# Antibody recognition of vitellogenin-1

The target is vitellogenin-1 (vit-1) from Caenorhabditis elegans.

Target sequence: SVCKVQKNQIRTFDDVLYNTPLTTCYSLIAKDCSEEPTFAVLSKKTEKNSEEMIIKVIRGEQEIVAQLQNEEIRVKVDGKKILSEDYSAHQIERLGESDIVIELPEGEVRFDGYTIKTQLPSYSRKNQLCGLCGNNDDESTNEFYTSDNTETKDIEEFHRSYLLKNEECE

Starting antibody Fv, with heavy (H:) and light (L:) chains each numbered sequentially: VH: EVQLVQSGAEVKKPGSSVKVSCKASGGTFSSYAISWVRQAPGQGLEWMGVIIPLFDKANYAQKFQGRVTITADESTSTAYMELSSLRSEDTAVYYCARGPSYRTTFDYWGQGTLVTVSS VL: NFMLTQPHSVSESPGKTVTISCTRSSGSIASNFVQWYQQRPGSAPTTVIYEDYQRPSGVPDRFSGSIDSSSNSASLTISGLKTEDEADYYCQSYDSSNHYWVFGGGTKLTVL

The two are predicted to dock like this:
Amino acid sequence: SVCKVQKNQIRTFDDVLYNTPLTTCYSLIAKDCSEEPTFAVLSKKTEKNSEEMIIKVIRGEQEIVAQLQNEEIRVKVDGKKILSEDYSAHQIERLGESDIVIELPEGEVRFDGYTIKTQLPSYSRKNQLCGLCGNNDDESTNEFYTSDNTETKDIEEFHRSYLLKNEECE
Amino acid sequence: EVQLVQSGAEVKKPGSSVKVSCKASGGTFSSYAISWVRQAPGQGLEWMGVIIPLFDKANYAQKFQGRVTITADESTSTAYMELSSLRSEDTAVYYCARGPSYRTTFDYWGQGTLVTVSS
Amino acid sequence: NFMLTQPHSVSESPGKTVTISCTRSSGSIASNFVQWYQQRPGSAPTTVIYEDYQRPSGVPDRFSGSIDSSSNSASLTISGLKTEDEADYYCQSYDSSNHYWVFGGGTKLTVL
């Protein structure tokens, strides 16, 4: 299953397409919401009116942040800039000057500055996934589940529940 | 700006527990790491453990494993450290500190909470 | 597990330069970033250097950090010493093998 985020739209793991105008605040894209979480994928816009994103991946104890800078993907692992020759030591693969793959425990995230593709096994985590990409339960007709696991038909409520607002972003 | 405000000083008896709070304001809470560091009188800094609230996973220094519990409440932007089975050598100032991740620097520190353990 | 060793104390006159060392006992000092914290008497620590040599906003450029791979150490250098620099200074780095933060023992800086 693949979740795709691009151009203010999300196509979920369950093939549901909806608009989500990401902000300069991080939003939770996909997370292992089991009792022992292994990863989280977050994203924000670089600027209010940009289609360009910054991705943050929490994988075990590591934090990986990636974004375009001067048309080249720049990667930081735990705050340290990593050169492309060191990517493999961090389970990151460079596919082009602006395109990378970050390995997850049971999948991967592909990112090029404008599109985030999170790929997981179709039966991964048995409804223990959460975030804007949905729960990966093979049901495209269900209402969305907010971060407190409340079913809703309100897309705005769903989006807001995964937004990590603070006083420094909007 | 970012502030970390801790609960007030406490006096405890040996064998009891203490729970210190650390309220964050002026910045992101959920995706940042909150560490707890203590300092006994006249001594250096000693790291106790860390939590990232969003991930809801705490890691502890081996010395404190089994006696310390670190938790977070995202709704109040507050982290907590509870230390049980207190001994006189646990008398210290307890600090919370924030950083971008489990493995990165501390960018802000709380004011400290004095915990005195005496019989 | 590695240790970070600092001198117990250093002293120097106002206007002069002091260097505080932080030596890692095993593994490379370059494996993880080194931070430096200043703690004035009665106060919480504050960060003066992060990521080996970066200064937070508001920290004067007379504070600098460096890494010396040959001695397996980090150093904090404070030039143009002022009396307000009198404090305890701690280095810090992450132990990736054991998943926890290591602090140096601290150095008391006296400005005479």

All structures and outcomes here are computed estimates of how well the interface forms, and none has been measured experimentally.

## Design 1: H:S31T/H:S101N/L:F33Y

These substitutions modestly enlarge side chains in three binding loops, CDR-H1, CDR-H3 and CDR-L1. The starting antibody has no reliable position on the target, so the old residues have no assignable partners. The variant is an equally poor predicted binder, and its placement is also uncertain. The starting sequence remains the working design.

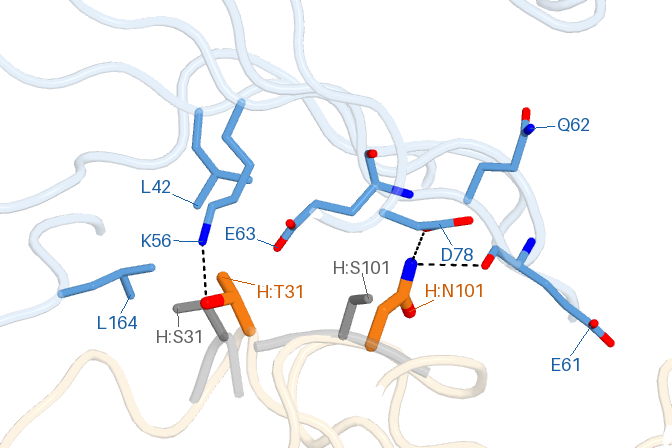
H:S31T and H:S101N are shown with target Leu42, Lys56, Glu61 and Asp78, with old side chains gray, new ones orange and target residues blue. The close-ups each come from a single predicted structure, whose polar contacts are dashed; some don't hold up in repeat predictions, and the text doesn't count them.

## Design 2: H:S31T/H:S101N

The same two serines, with no known partners, become threonine and asparagine while L:Phe33 stays. Predicted binding is as poor as before, and the pair is set aside. These small polar changes apparently supply no anchor.

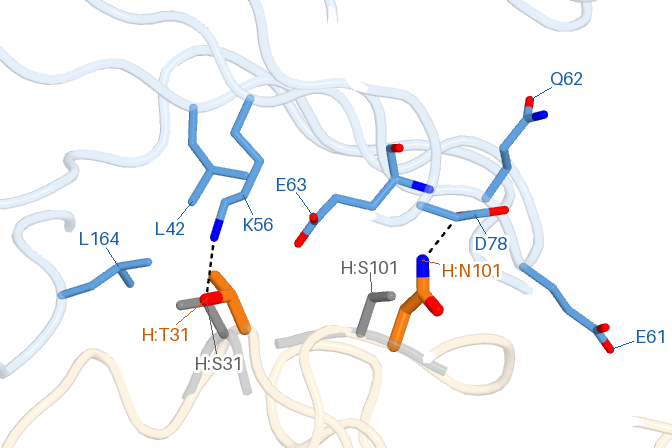
H:S31T and H:S101N appear with target Lys56, Glu63, Asp78 and Leu164.

## Design 3: H:T28Y/H:S31I/H:I52R

CDR-H1 receives an aromatic ring and a branched hydrocarbon, and CDR-H2 an arginine, all replacing residues without defined contacts. The result is a far better predicted binder and becomes the working design.

H:Tyr28 hydrogen-bonds to the backbone of target Tyr26 and lies against Tyr26, Leu164 and Asn166. H:Ile31 fits against target Leu42, Lys56, Ile58 and Leu164, while H:Arg52 rests on Ile58. Covering this largely nonpolar surface probably anchors the antibody, although the three contributions cannot be separated.

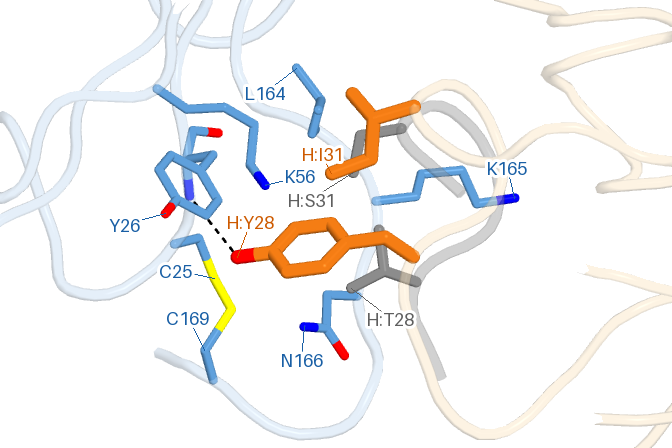
H:T28Y and H:S31I are drawn with target Tyr26, Lys56, Leu164 and Asn166.

## Design 4: H:Y28T/H:S101N/H:T105A

H:Tyr28, which spans target Tyr26, Leu164 and Asn166, reverts to threonine. In CDR-H3, asparagine replaces a serine hydrogen-bonded to target Asp78, and alanine replaces a threonine with no lasting contact. This is a far poorer predicted binder and is discarded.

The antibody can no longer be placed reliably. Loss of the tyrosine ring is a plausible cause, but either CDR-H3 substitution may contribute.

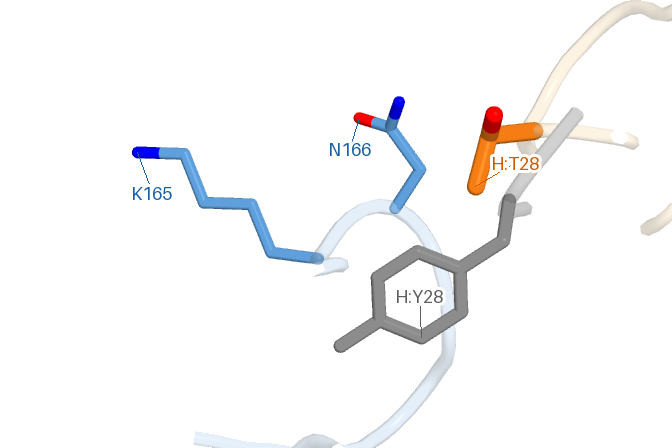
H:Y28T is shown near target Lys165 and Asn166, with the old binder superimposed on the new pose.

## Design 5: H:G27K/H:L54I

H:Gly27 in CDR-H1 grazes target Lys165 and Asn166, while H:Leu54 in CDR-H2 meets Lys31 through packing and a backbone hydrogen bond. Changing them to lysine and isoleucine gives a poorer predicted binder, which is not kept.

H:Lys27 forms a salt bridge with target Glu168, and H:Ile54 keeps the backbone bond while turning to Leu42 and Ile58. Packing is lost elsewhere at target Leu164, Lys31 and Asp78. An exposed salt bridge competes with water and may not repay such rearrangement.

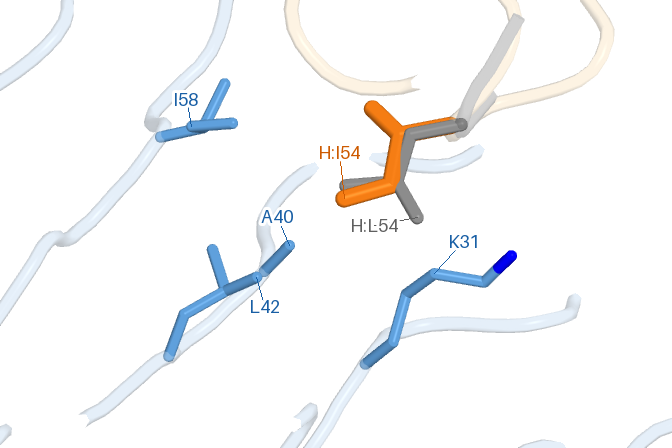
H:L54I is shown among target Lys31, Ala40, Leu42 and Ile58.

## Design 6: H:P100N

Asparagine replaces a CDR-H3 proline that only brushes target Glu63. The design is a comparable predicted binder, and proline stays. H:Asn100 is just as peripheral, which may explain the tolerance. New packing by H:Arg103, L:Tyr94 and L:His99 around target Glu61 brings no evident advantage.

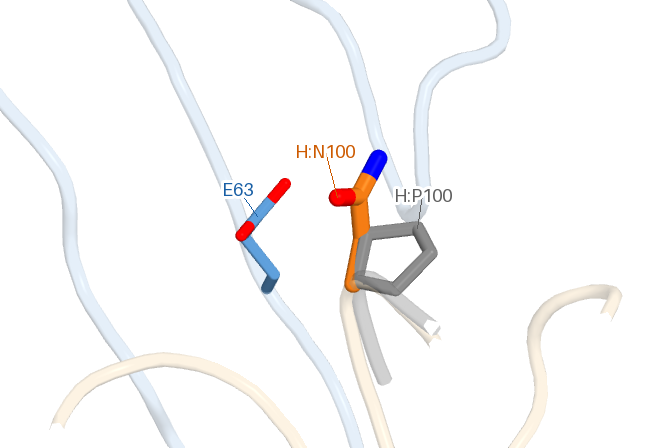
H:P100N appears beside target Glu63.

## Design 7: H:S101N/L:F33Y

H:Ser101, hydrogen-bonded to target Asp78, becomes asparagine, and L:Phe33, lying against target Lys80, gains a hydroxyl. The pair makes a poorer predicted binder, so the working design stands.

H:Asn101 bonds to both target Glu63 and Asp78, but L:Tyr33 scarcely reaches Lys80. H:Ile31 and H:Arg52 leave target Ile58, and H:Leu54 loses its bond to Lys31. The polar gains seem to come at the expense of the neighboring nonpolar patch.

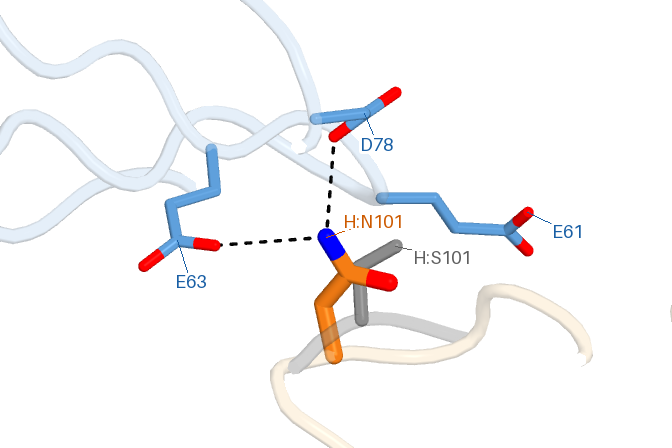
H:S101N is drawn with target Glu61, Glu63 and Asp78.

## Design 8: H:L54I/L:N32D/L:F33Y

Isoleucine replaces H:Leu54 beside target Lys31. In CDR-L1, L:Asn32, which has no regular partner, becomes aspartate, and L:Phe33, against target Lys80, becomes tyrosine. A far better predicted binder results, and all three substitutions are carried forward.

H:Ile54 retains the backbone bond to target Lys31 and covers Leu42 and Ile58, while neither new light-chain residue makes a persistent contact. Isoleucine's branching may suit the patch, and aspartate may alter loop shape or electrostatics. Both H:L54I and L:F33Y also occur in poorer designs, so the credit belongs to the combination.

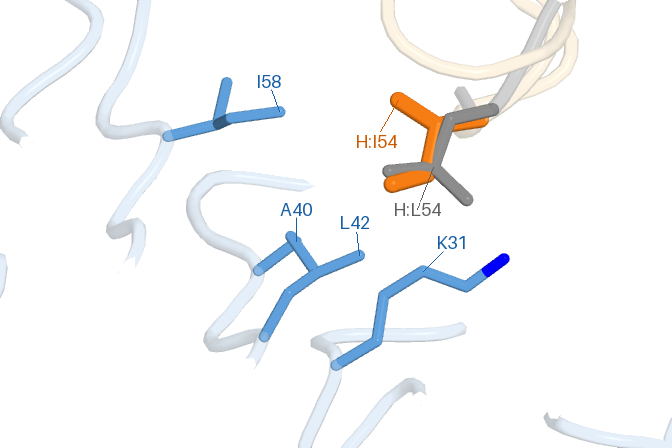
H:L54I appears with target Lys31, Ala40, Leu42 and Ile58.

## Design 9: H:S30D/H:S101N

H:Ser30 in CDR-H1 and H:Ser101 lightly touch target Leu164 and Glu61, respectively. With aspartate and asparagine in their places, predicted binding is about the same, and neither is adopted.

H:Asp30 settles against target Leu164, while H:Asn101 skims Ile58 and Gly60. New hydrogen bonds to target Gly79 and Glu168 may be offset by lost packing at Leu42 and Lys31.

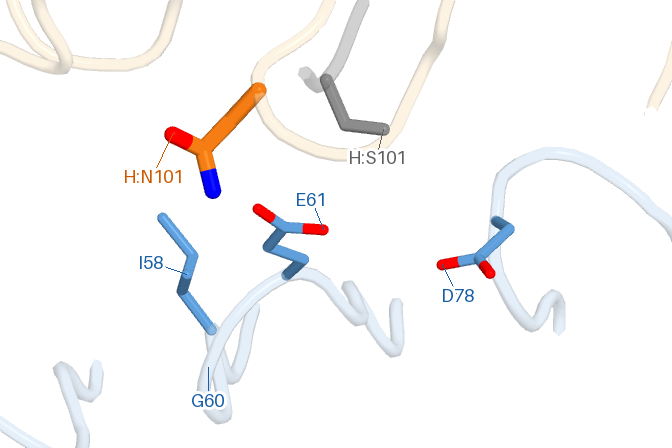
H:S101N is shown with target Ile58, Gly60, Glu61 and Asp78.

## Design 10: H:F55T/H:Y102N

Two aromatic residues become small and polar. H:Phe55 in CDR-H2 nestles among target Lys31, Pro37, Phe39, Ala40 and Ile58, whereas H:Tyr102 in CDR-H3 only grazes Glu61. The variant is a far poorer predicted binder and is dropped.

No dependable binding geometry remains. Threonine probably cannot fill the hydrophobic site of the phenyl ring, though losing the tyrosine may also matter.

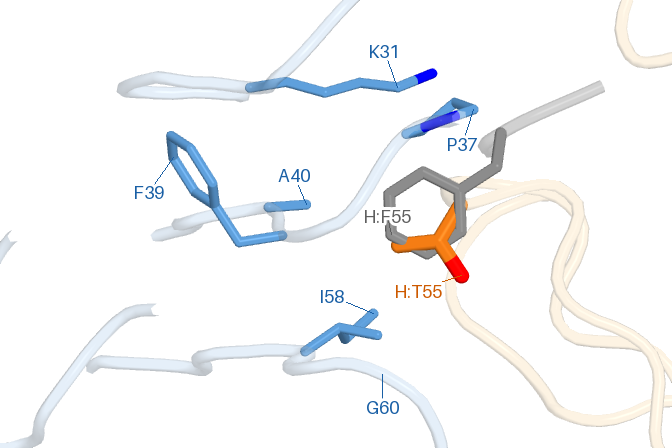
H:F55T is drawn among target Lys31, Pro37, Phe39, Ala40 and Ile58.

## Design 11: H:S101N/L:Y53N

Asparagine replaces both H:Ser101, in marginal contact with target Glu61, and L:Tyr53, a CDR-L2 residue with no consistent partner. This yields a better predicted binder, which becomes the working design.

H:Asn101 merely brushes target Ile58 and Glu61, and L:Asn53 finds no lasting contact. The contacts do not explain the gain, and the mixed results with H:S101N suggest that context matters.

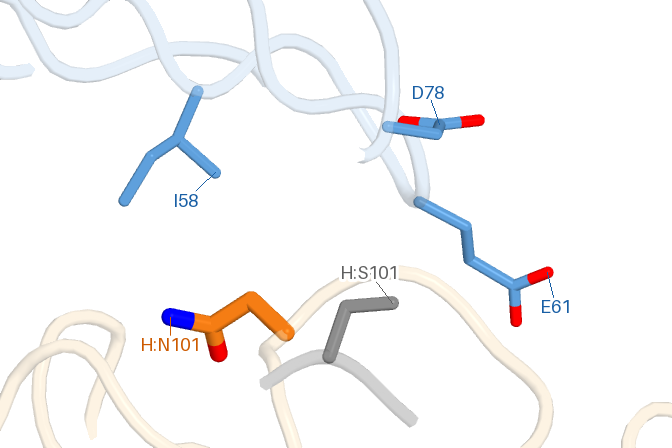
H:S101N appears near target Ile58, Glu61 and Asp78.

## Design 12: H:N101Y

Tyrosine replaces the asparagine at the edge of target Ile58 and Glu61. The design is a similar predicted binder, so asparagine is retained.

H:Tyr101 lies against both residues and hydrogen-bonds to the backbone of target Gly60. However, H:Ile31 leaves Ile58, and salt bridges from H:Arg52 to target Glu61 and from L:Glu51 to target Lys80 disappear. The larger side chain seems to trade one set of interactions for another.

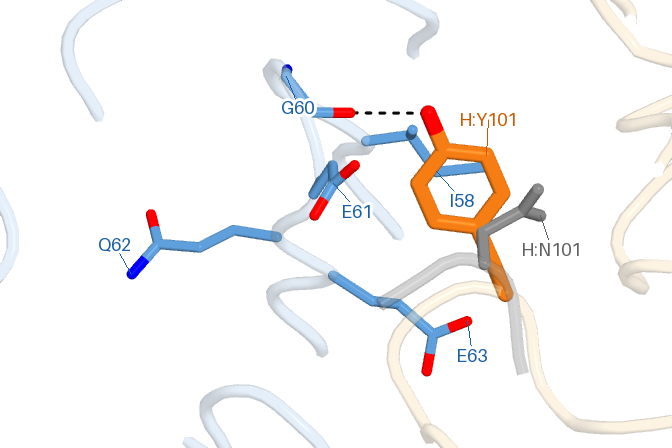
H:N101Y is shown with target Ile58, Gly60 and Glu61.

## Design 13: H:D56G/H:T105P

Glycine enters CDR-H2 and proline enters CDR-H3, replacing residues that hold no steady contact with the target. Together they give a poorer predicted binder and are not kept.

Neither new residue engages the target, yet the same salt bridges to Glu61 and Lys80 are lost, and H:Arg52 turns to target Ile58 and Gly60. Glycine loosens a backbone and proline restricts it, so altered loop shape is a possible cause.

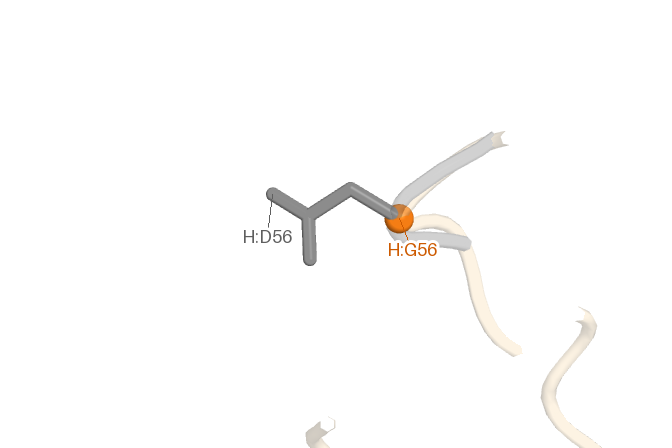
H:D56G is shown with no target residue near enough to draw.

## Design 14: H:D56G/L:N98L

The same glycine is paired with leucine in CDR-L3, where L:Asn98, like H:Asp56, lacks a regular target partner. This too is a poorer predicted binder, leaving the working design unchanged.

The new residues make no lasting contact. H:Arg52 exchanges its bridge with target Glu61 for packing on Ile58, and H:Glu1 approaches the like-charged target Glu168. That repulsion may contribute, but the cause appears indirect.

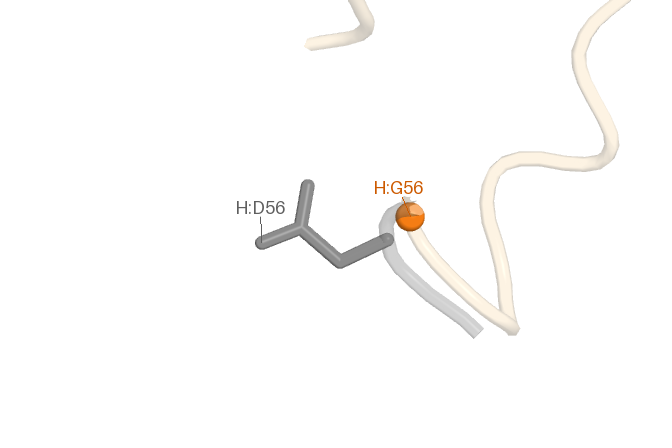
H:D56G appears in close-up, without nearby target residues.

## Design 15: L:Q54E

Glutamate adds negative charge to CDR-L2 in place of a glutamine with no sustained target contact. Predicted binding hardly changes, and glutamine stays. L:Glu54 is likewise unengaged. A new bond from H:Asn101 to the backbone of target Gly60 may balance the lost bridge between L:Glu51 and target Lys80.

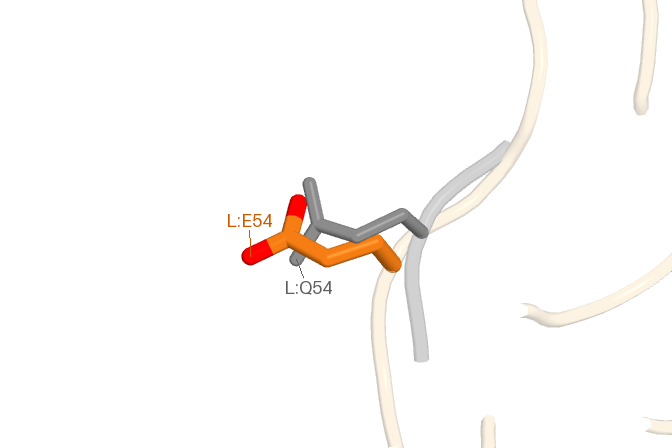
L:Q54E is shown with no target residue in drawing range.

## Design 16: H:D56G/H:G99S

CDR-H2 gains a glycine while CDR-H3 exchanges one for serine. Neither old residue touches the target consistently. The pair produces a better predicted binder and joins the working design.

The new residues also lack steady contacts, but H:Asn101 now lies against target Asp78 and bonds to its backbone, while H:Arg52 gives up the Glu61 bridge and rests on Ile58. Since H:D56G fares worse with other partners, serine may favor a useful CDR-H3 shape, although neither substitution is tested alone.

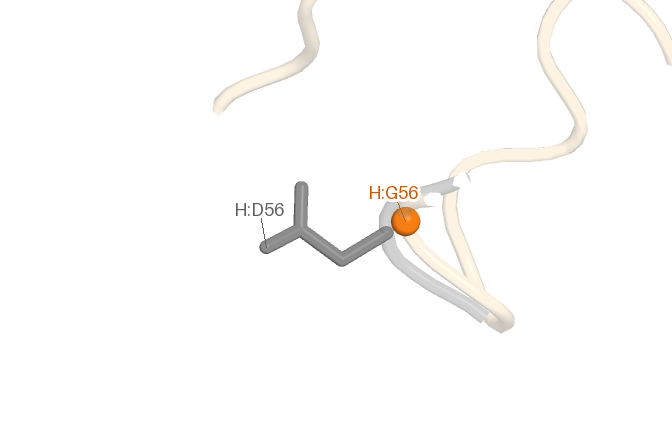
H:D56G is drawn without target residues, as none lies close enough.

## Design 17: L:N98L/L:H99R

In CDR-L3, leucine replaces the unengaged L:Asn98, and arginine replaces L:His99, which lies against target Glu61 and hydrogen-bonds to it. The outcome is a poorer predicted binder, and it is not adopted.

L:Arg99 forms a salt bridge with Glu61, but H:Arg103 leaves target Asp78. At target Lys80, L:Glu51 loses its bridge and L:Tyr33 swaps packing for a hydrogen bond. The longer arginine may disturb this network, though L:N98L, present in two poorer designs, could also be responsible.

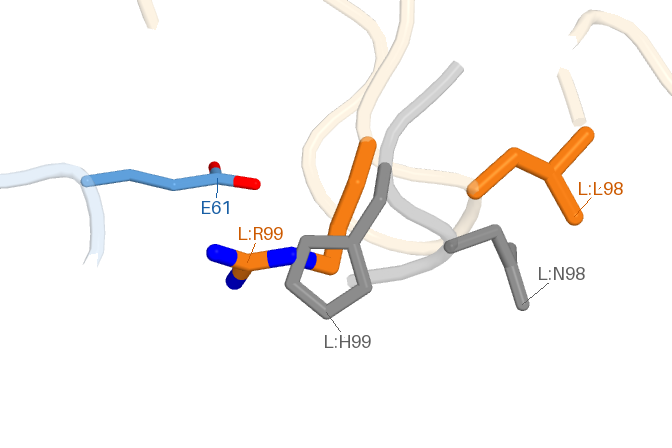
L:H99R and L:N98L are shown with target Glu61.

## What the target asks of a binder

Design 16 is the best predicted binder overall, far ahead of the start and with a confidently modelled interface. It carries H:T28Y/H:S31I/H:I52R/H:L54I/H:D56G/H:G99S/H:S101N and L:N32D/L:F33Y/L:Y53N.

Its sequence: VH: EVQLVQSGAEVKKPGSSVKVSCKASGGYFSIYAISWVRQAPGQGLEWMGVIRPIFGKANYAQKFQGRVTITADESTSTAYMELSSLRSEDTAVYYCARSPNYRTTFDYWGQGTLVTVSS VL: NFMLTQPHSVSESPGKTVTISCTRSSGSIASDYVQWYQQRPGSAPTTVIYEDNQRPSGVPDRFSGSIDSSSNSASLTISGLKTEDEADYYCQSYDSSNHYWVFGGGTKLTVL

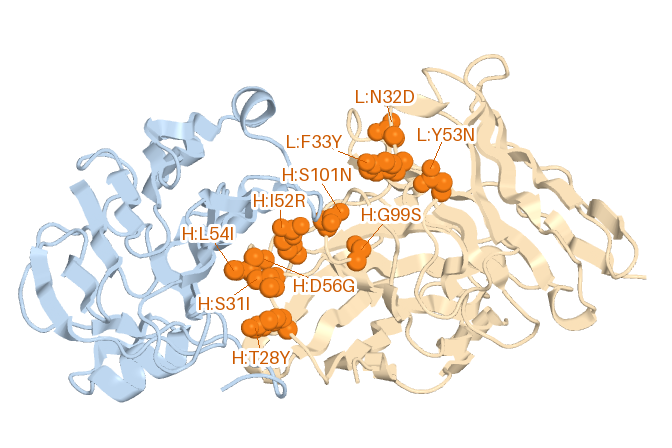
The whole complex shows the target in pale blue and the binder in pale orange, with side chains that differ from the start as orange spheres.

The predictions favor aromatic and branched hydrophobic side chains in CDR-H1 and CDR-H2. H:Tyr28 offers a ring to target Tyr26, Leu164 and Asn166, along with a hydrogen bond. H:Ile31 and H:Ile54 cover the patch around target Leu42, H:Arg52 lends its long side chain to Ile58, and H:Phe55 fills the site lined by Pro37, Phe39, Ala40 and Ile58.

Beside this core, the models favor polar partners for the target's charges. H:Arg103, L:Tyr94 and L:His99 bond to target Glu61, with H:Tyr102 alongside, and H:Asn101 meets target Asp78. L:Glu51 and L:Tyr33 engage target Lys80, while H:Lys57 pairs with target Glu36. Loop residues outside the interface also appear to matter, and are best judged in combination.

The predictions argue most strongly against shrinking the aromatic anchors, since both designs that replace H:Tyr28 or H:Phe55 with threonine, among other changes, lose their defined placement. They also discourage adding a salt bridge or hydrogen bond at the cost of established packing.